Substitutions in a minibinder against a Rieske (2Fe-2S) protein

Target, a Rieske (2Fe-2S) protein: MIEVCKVEEVEHGGGKVVKVKGVEVGIFNIDGEFYALLNSCCHQRGPVCTGDIRKRVGGDVPPLGKLPEEYFTEDYVVICPWHGWAYDIKTGKHAGDPDIRIPTYKVVVEEQTVYLDV

Starting binder: GLNLTPEQEKDYFRTIQLFDIIYFNYKKEGIEFTKENSHKLFHKLYKYTTDEMIDEVYNRIRQ

Structure prediction before any mutation:
């Protein structure tokens, strides 16, 4: 495990990009729980973890010309600033295609310090 | 960028996420999700979404 930041460096609902062993990783604080994603969008390697953090919404895929049934979740996405690809912060999965996934890392918080398993 | 009101900003980020869901799944099925389709869908779905917001998402996601 490698120390990467202090808990107070990442506000609730926020994120921070750190560099560990030559890898850029986004650290996210969601309601006091910490998550870590590789800072490389599956599309064109954009800096996904610098993107906006928003509450995740879901919906079915409607037939053409019909409306989806939208629903809200307790989860959050980060939205890549380059092309708008949204990824679930807990799982790294793309909102529209779950076969598209950003690598995640194990996070341990101990005594106000955030550690990564990289 | 877009100069959005708080209501528009909320609907913009919902538009991005649902656009990701619909576009990628239609693409898998060989269904074209046109700009015109997107205007009809998102104006019915979200009150504060504008054509400029929808087109910004449409153009970015397709690159």

All structures and binding outcomes here were computed from predicted interfaces, not measured.

The first candidate was L18R, in binder helix 1, where Leu18 packed against target Val57 and Glu70. With L18R in place, the binder was predicted to hold the target more loosely than the starting design, which remained the reference. Arg18 formed a salt bridge with Glu70 and hydrogen bonds to the backbone of target Gly59 and Asp60, but binder Arg14 lost its own bridge to Glu70. The new arginine may simply have competed for an acid that already had a partner.

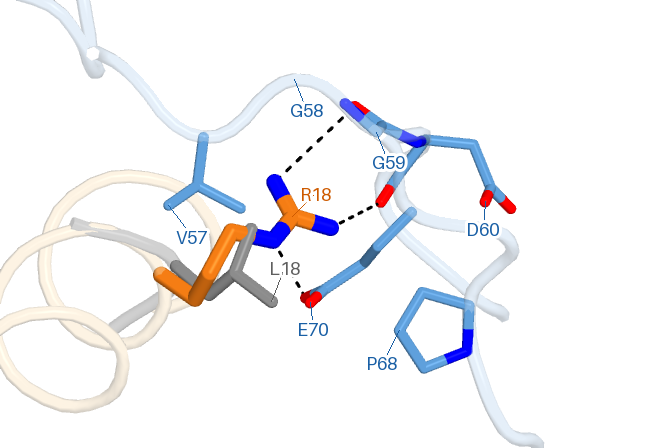
L18R near target Val57, Gly59, Asp60 and Glu70, with the old side chain gray, the new one orange and target residues blue. Each close-up shows one of several predicted models, with close polar atoms joined by dashes; the text follows the consensus of the predictions, so the two can differ.

Next came R14Y/N37V/Y46D. Binder Arg14 bridged to target Glu70 and lay against Phe72, Asn37 in helix 2 touched target Leu64, and the loop residue Tyr46 hydrogen-bonded to Glu70. Set against the reference, this variant was a far weaker predicted binder. Tyr14 packed on target Val57, Glu70 and Phe72, while Val37 and Asp46 made no steady contact. Stripping Glu70 of both polar partners probably hurt, although the substitutions were not separated.

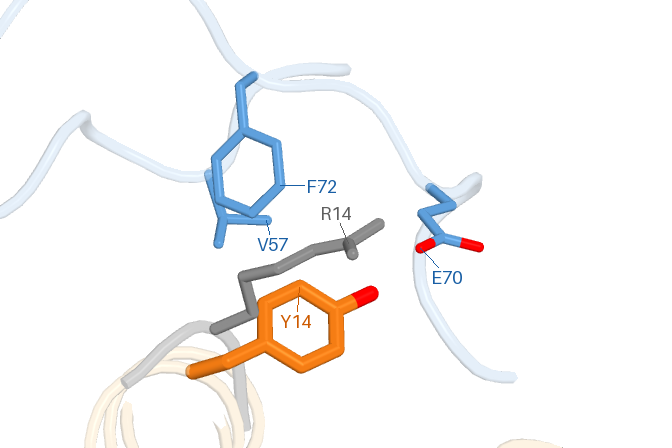
R14Y beside target Val57, Glu70 and Phe72.

In F13L/N37Q/K44Y, the replaced residues were Phe13, which rested on target Asp52, Arg54 and Ile79, and Asn37 and Lys44 of helix 2, which touched target Leu64 and Leu67. Predicted affinity fell sharply. The binder could not be placed on the target with confidence, so there were no new contacts to interpret and no single substitution to blame.

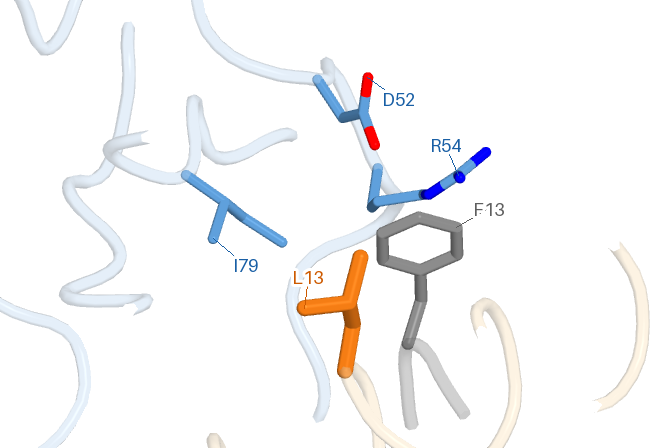
F13L with target Asp52, Arg54 and Ile79.

R60K changed a helix 3 arginine that packed against target His83. With this substitution the binder was predicted to bind more tightly, and the candidate became the reference. Lys60 kept the His83 contact, and the gains appeared elsewhere. Binder Ile61 and Gln63 made backbone hydrogen bonds to target Trp85 and His43, and binder Phe24 reached target Gly96. The binder's C-terminal end may have settled differently, but the contacts of lysine itself did not explain the improvement.

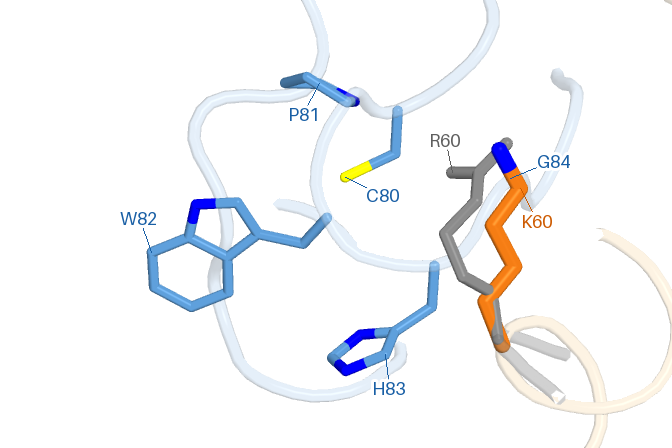
R60K beside the target segment from Cys80 to Gly84.

N37D/L41P/L45P altered helix 2, where Asn37 touched target Leu64 and both leucines packed on target Pro68. Compared with the reference, the variant was predicted to be a much weaker binder. Asp37 and Pro45 had no steady contact, and Pro41 only grazed target Leu67. Binder Asn25 and Tyr26 also lost hydrogen bonds to the target backbone. Proline lacks the amide hydrogen that a helix relies on, so a distorted helix and lost nonpolar packing were plausible causes.

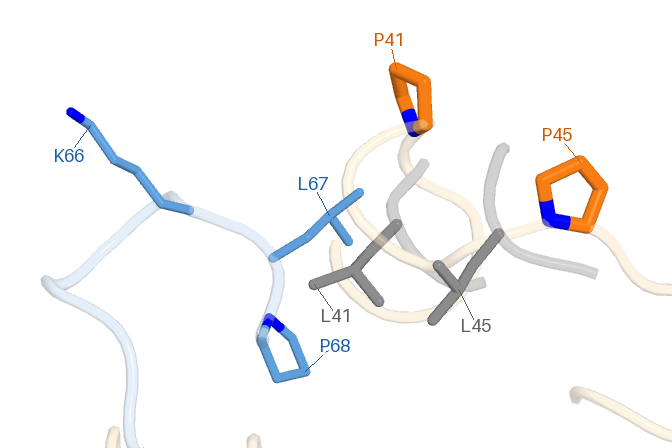
L41P and L45P near target Lys66, Leu67 and Pro68.

D20Q replaced a helix 1 aspartate that hydrogen-bonded to the backbone of target Ala86 and packed on His94. Computed affinity improved, and D20Q joined R60K in the reference. Gln20 kept those contacts, added hydrogen bonds to the target's Gly84 backbone and to His94, and packed against Trp85 and Ala86. An amide can both donate and accept hydrogen bonds, which suits an exposed strand edge, and the fuller engagement of this patch probably helped.

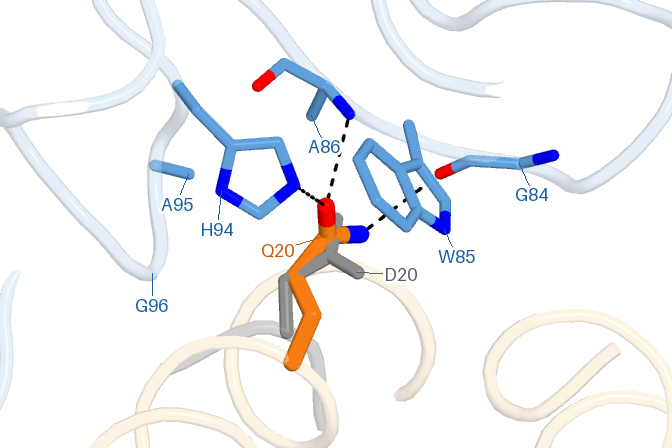
D20Q among target Gly84, Trp85, Ala86 and His94.

The candidate R14K/I16H/N37Y followed. Binder Arg14 bridged to target Glu70 and packed on Val57 and Phe72, Ile16 in the same helix lay on target Ile79 and Gly84, and Asn37 touched target Leu64. With these substitutions, predicted binding was looser, and they were dropped. Lys14 kept the salt bridge but lost the packing. His16 and Tyr37 retained their predecessors' contacts and added hydrogen bonds to the backbone of target Gly84 and Gly65, respectively. These bonds may not have offset the packing lost at position 14 and at binder Phe13, Gln17 and Leu18.

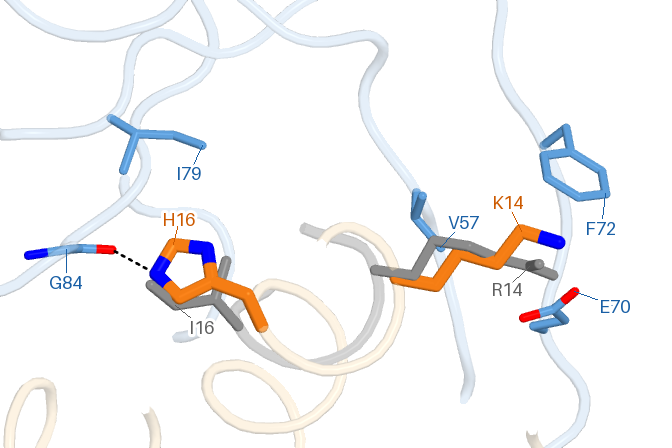
R14K and I16H with target Val57, Glu70, Phe72, Ile79 and Gly84.

K60R restored the original helix 3 residue, now alongside Gln20, at a site where Lys60 packed on target His83 and Gly84. The variant was a roughly equivalent predicted binder, so the reference kept lysine. Arg60 touched His83 and hydrogen-bonded to the backbone of target Cys80, Pro81 and Trp82, while binder Gln63 lost its bond to target His43. These changes may have cancelled. The earlier advantage of lysine thus seemed to depend on the surrounding sequence.

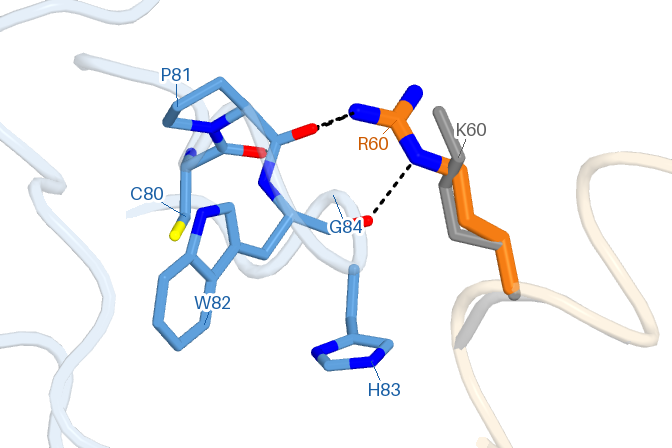
K60R with target Cys80, Pro81, Trp82, His83 and Gly84.

E9D shortened a helix 1 acid that only brushed target Arg54. Predicted affinity was essentially unchanged, and Glu9 stayed. Asp9 formed a salt bridge with Arg54, while binder Ile16 lost its packing on target Ile79 and Gly84. An ion pair at the rim of an interface competes with water and may have been worth little here.

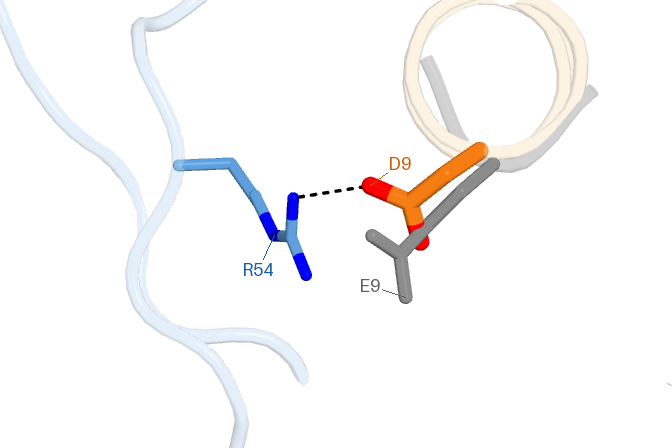
E9D next to target Arg54.

F24N/Y26W/Q63I changed both helix 1 and the C-terminus. Binder Phe24 packed among target Trp85, His94, Gly96, Asp97 and Ile100. Tyr26 lay on target Val61 and Leu64 and hydrogen-bonded to the backbone of Pro62 and Leu64, and Gln63 bonded to target His43 and His83. Once these substitutions were made, the binder was expected to hold the target far more loosely. Asn24 touched only Gly96. Trp26 lost the Val61 contact and the Leu64 hydrogen bond, and Ile63 still packed on His83 but could not bond to it. Removing the ring at position 24 was a likely cost, though its share could not be isolated.

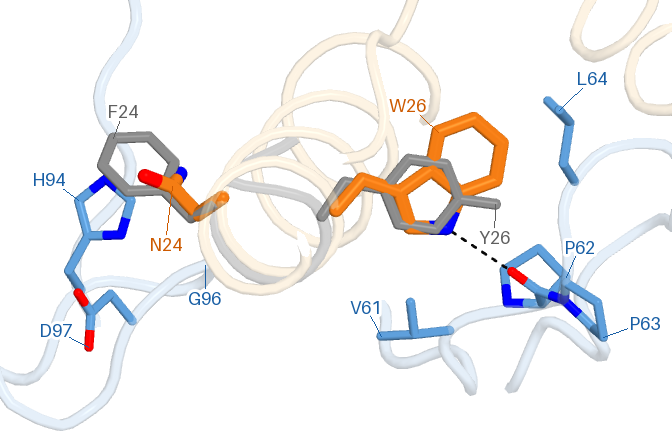
Y26W and F24N near target Val61 to Leu64, His94, Gly96 and Asp97.

Q20E put an acid in place of the glutamine that hydrogen-bonded to target Gly84, Ala86 and His94 and packed on Trp85. Against the reference, the variant was computed to bind about equally well, and Gln20 was retained. Glu20 lost the Gly84 bond, as expected of a carboxylate with no hydrogen to donate, but kept the other bonds and the Trp85 packing. Negative charge was therefore tolerated, which suggested that glutamine's gain over aspartate owed more to engaging Trp85 and His94 than to being neutral.

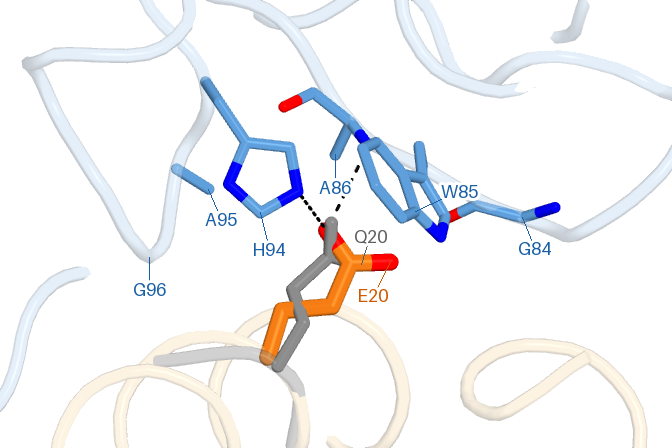
Q20E with target Gly84, Trp85, Ala86 and His94.

F24Y added a hydroxyl to the binder ring that sat between target Trp85 and the loop from His94 to Ile100. Predicted affinity was reduced, and Phe24 stayed. Tyr24 hydrogen-bonded to Trp85 but no longer packed on target Asp97 or Ile100, and binder Ile61 lost its backbone bond to Trp85. The hydroxyl appeared to have gained a polar contact at the expense of the ring's fit.

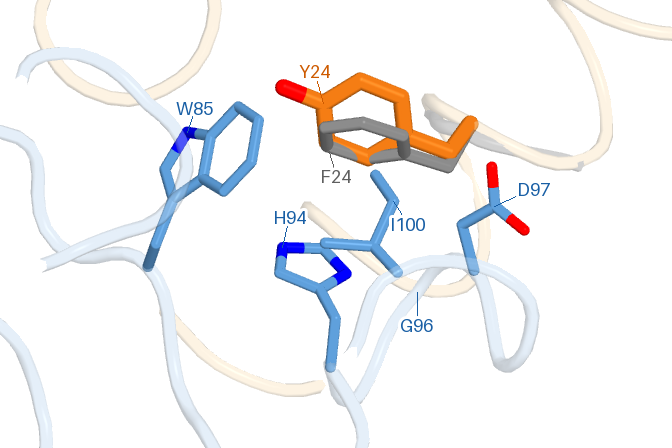
F24Y among target Trp85, His94, Gly96, Asp97 and Ile100.

Q20N/N37E/L41M combined a change at Gln20, on the target's Gly84 to Ala86 strand and His94, with changes in helix 2, where Asn37 touched target Leu64 and Leu41 packed on target Pro68. With all three in place, the binder was predicted to bind more tightly, and this became the reference. Asn20 reproduced the contacts of glutamine, and Glu37 stayed against Leu64. Met41 spanned target Leu67 and Pro68, and binder Ile22 also reached Pro68. Better coverage of this nonpolar loop by the flexible methionine was a possible explanation, but the gain belonged to the set as a whole.

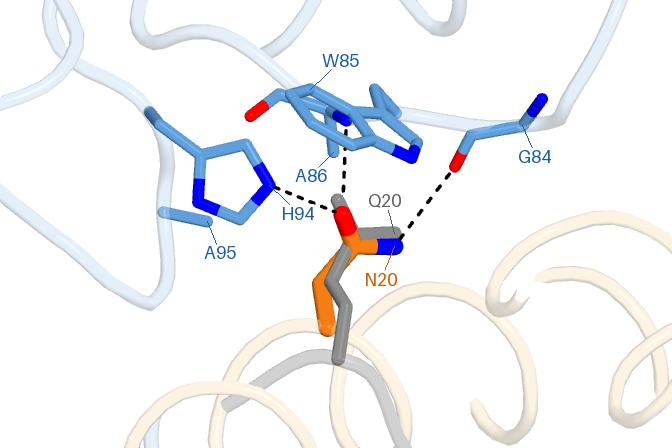
Q20N beside target Gly84, Trp85, Ala86 and His94.

Q17R replaced a helix 1 glutamine that hydrogen-bonded to the backbone of target Lys55 and Val57 and packed on Arg56, Val57 and Val77. Relative to the reference, the variant was a weaker predicted binder and was set aside. Arg17 kept the Lys55 bond and touched target Arg54, but lost the Val57 bond and the Arg56 packing. Its side chain cannot accept a hydrogen bond as an amide can, and its positive charge was probably unwelcome beside this basic stretch.

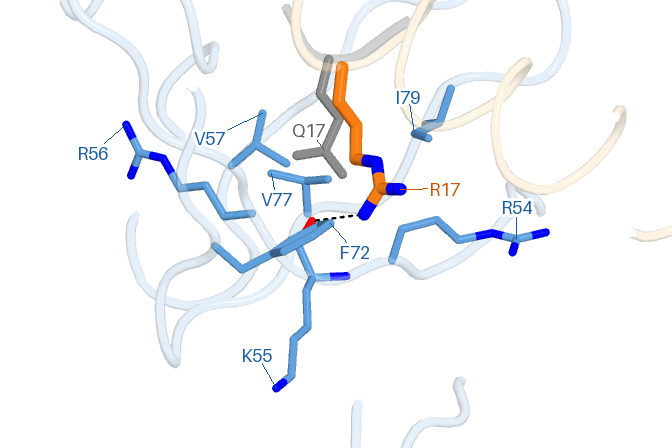
Q17R with target Arg54, Lys55, Arg56, Val57 and Val77.

Q63H changed the binder's terminal residue, which hydrogen-bonded to and packed on target His83 and made a backbone bond to target His43. Modelled affinity stayed about the same, and the reference was unchanged. His63 preserved the His83 contacts but not the His43 bond, while binder Glu37 gained a bond to the backbone of target Gly65. Either polar side chain seemed able to partner His83.

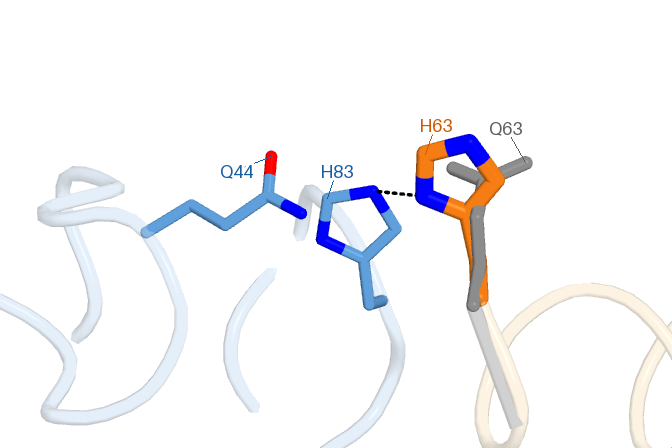
Q63H near target Gln44 and His83.

I21L moved the branch point of a helix 1 side chain that packed on target Gly58. With leucine there, the binder was predicted to bind much as before, and Ile21 was kept. Leu21 touched target Gly59 and Val61 instead. This glycine-rich surface apparently accommodated either aliphatic shape.

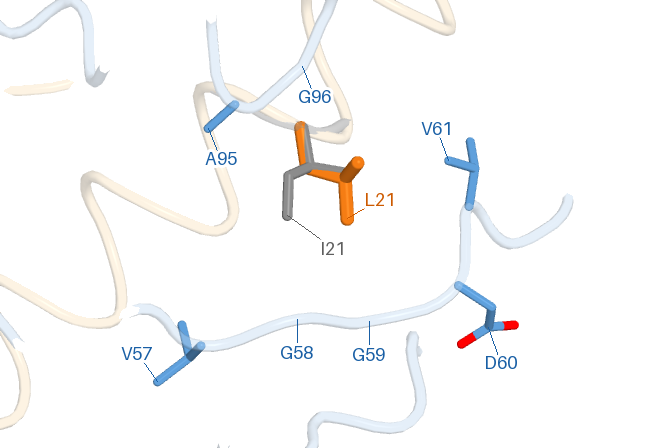
I21L beside target Gly58, Gly59 and Val61.

In E9Y/F24V/I61Q, the outgoing residues were Glu9, which grazed target Arg54, Phe24, which lay between target Trp85 and the His94 to Ile100 loop, and Ile61 in helix 3, which packed on target Gly84 and made a backbone bond to Trp85. The variant, set against the reference, was a weaker predicted binder and was not kept. Tyr9 found no steady contact, and Val24 reached only Trp85 and His94. Gln61 touched target His83 in place of its earlier partners, and binder Arg14 lost its salt bridge to target Glu70. Valine was probably too small for the site, though the other losses could also have contributed.

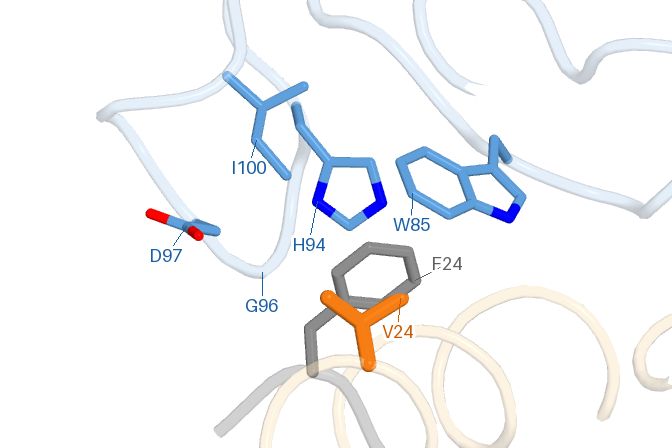
F24V with target Trp85, His94, Gly96, Asp97 and Ile100.

The best design overall carried D20N/N37E/L41M/R60K relative to the start. It was predicted to bind far better than the starting binder, and its interface was modelled with confidence.

Final binder: GLNLTPEQEKDYFRTIQLFNIIYFNYKKEGIEFTKEESHKMFHKLYKYTTDEMIDEVYNKIRQ

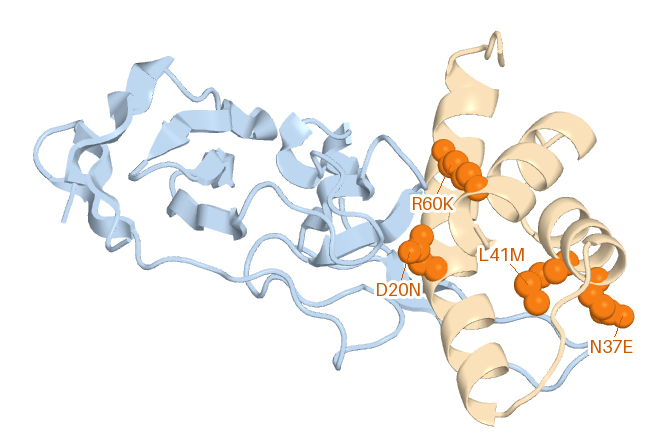
The final complex, with the target pale blue, the binder pale orange and side chains that differ from the start shown as orange spheres.

The predictions favored an interface carried mainly by binder helix 1. They preferred glutamine to arginine at position 17, where the amide paired with the backbone of target Lys55 and Val57. Position 20 did best with a polar side chain engaging target Trp85, Ala86 and His94. Asparagine was in the best design, and glutamine and glutamate also served. Position 24 favored phenylalanine, since every replacement came with weaker predicted binding, although only tyrosine was tested alone. Target Glu70 appeared best served by binder Arg14 and Tyr46, with leucine at position 18.

On the target loop from Val61 to Pro68, the favored arrangement was binder Tyr26 bonding to the backbone and nonpolar side chains at positions 41 and 45 covering Leu67 and Pro68. That evidence, like the case for keeping Phe13 against target Arg54 and Ile79, came from combined substitutions. Positions 9, 21 and 63 tolerated the modest changes tried singly, and position 60 accepted either basic residue, with lysine ahead in one background. The predictions argued against prolines in helix 2, arginine at 17 or 18, and new polar contacts bought by giving up existing packing or bonds.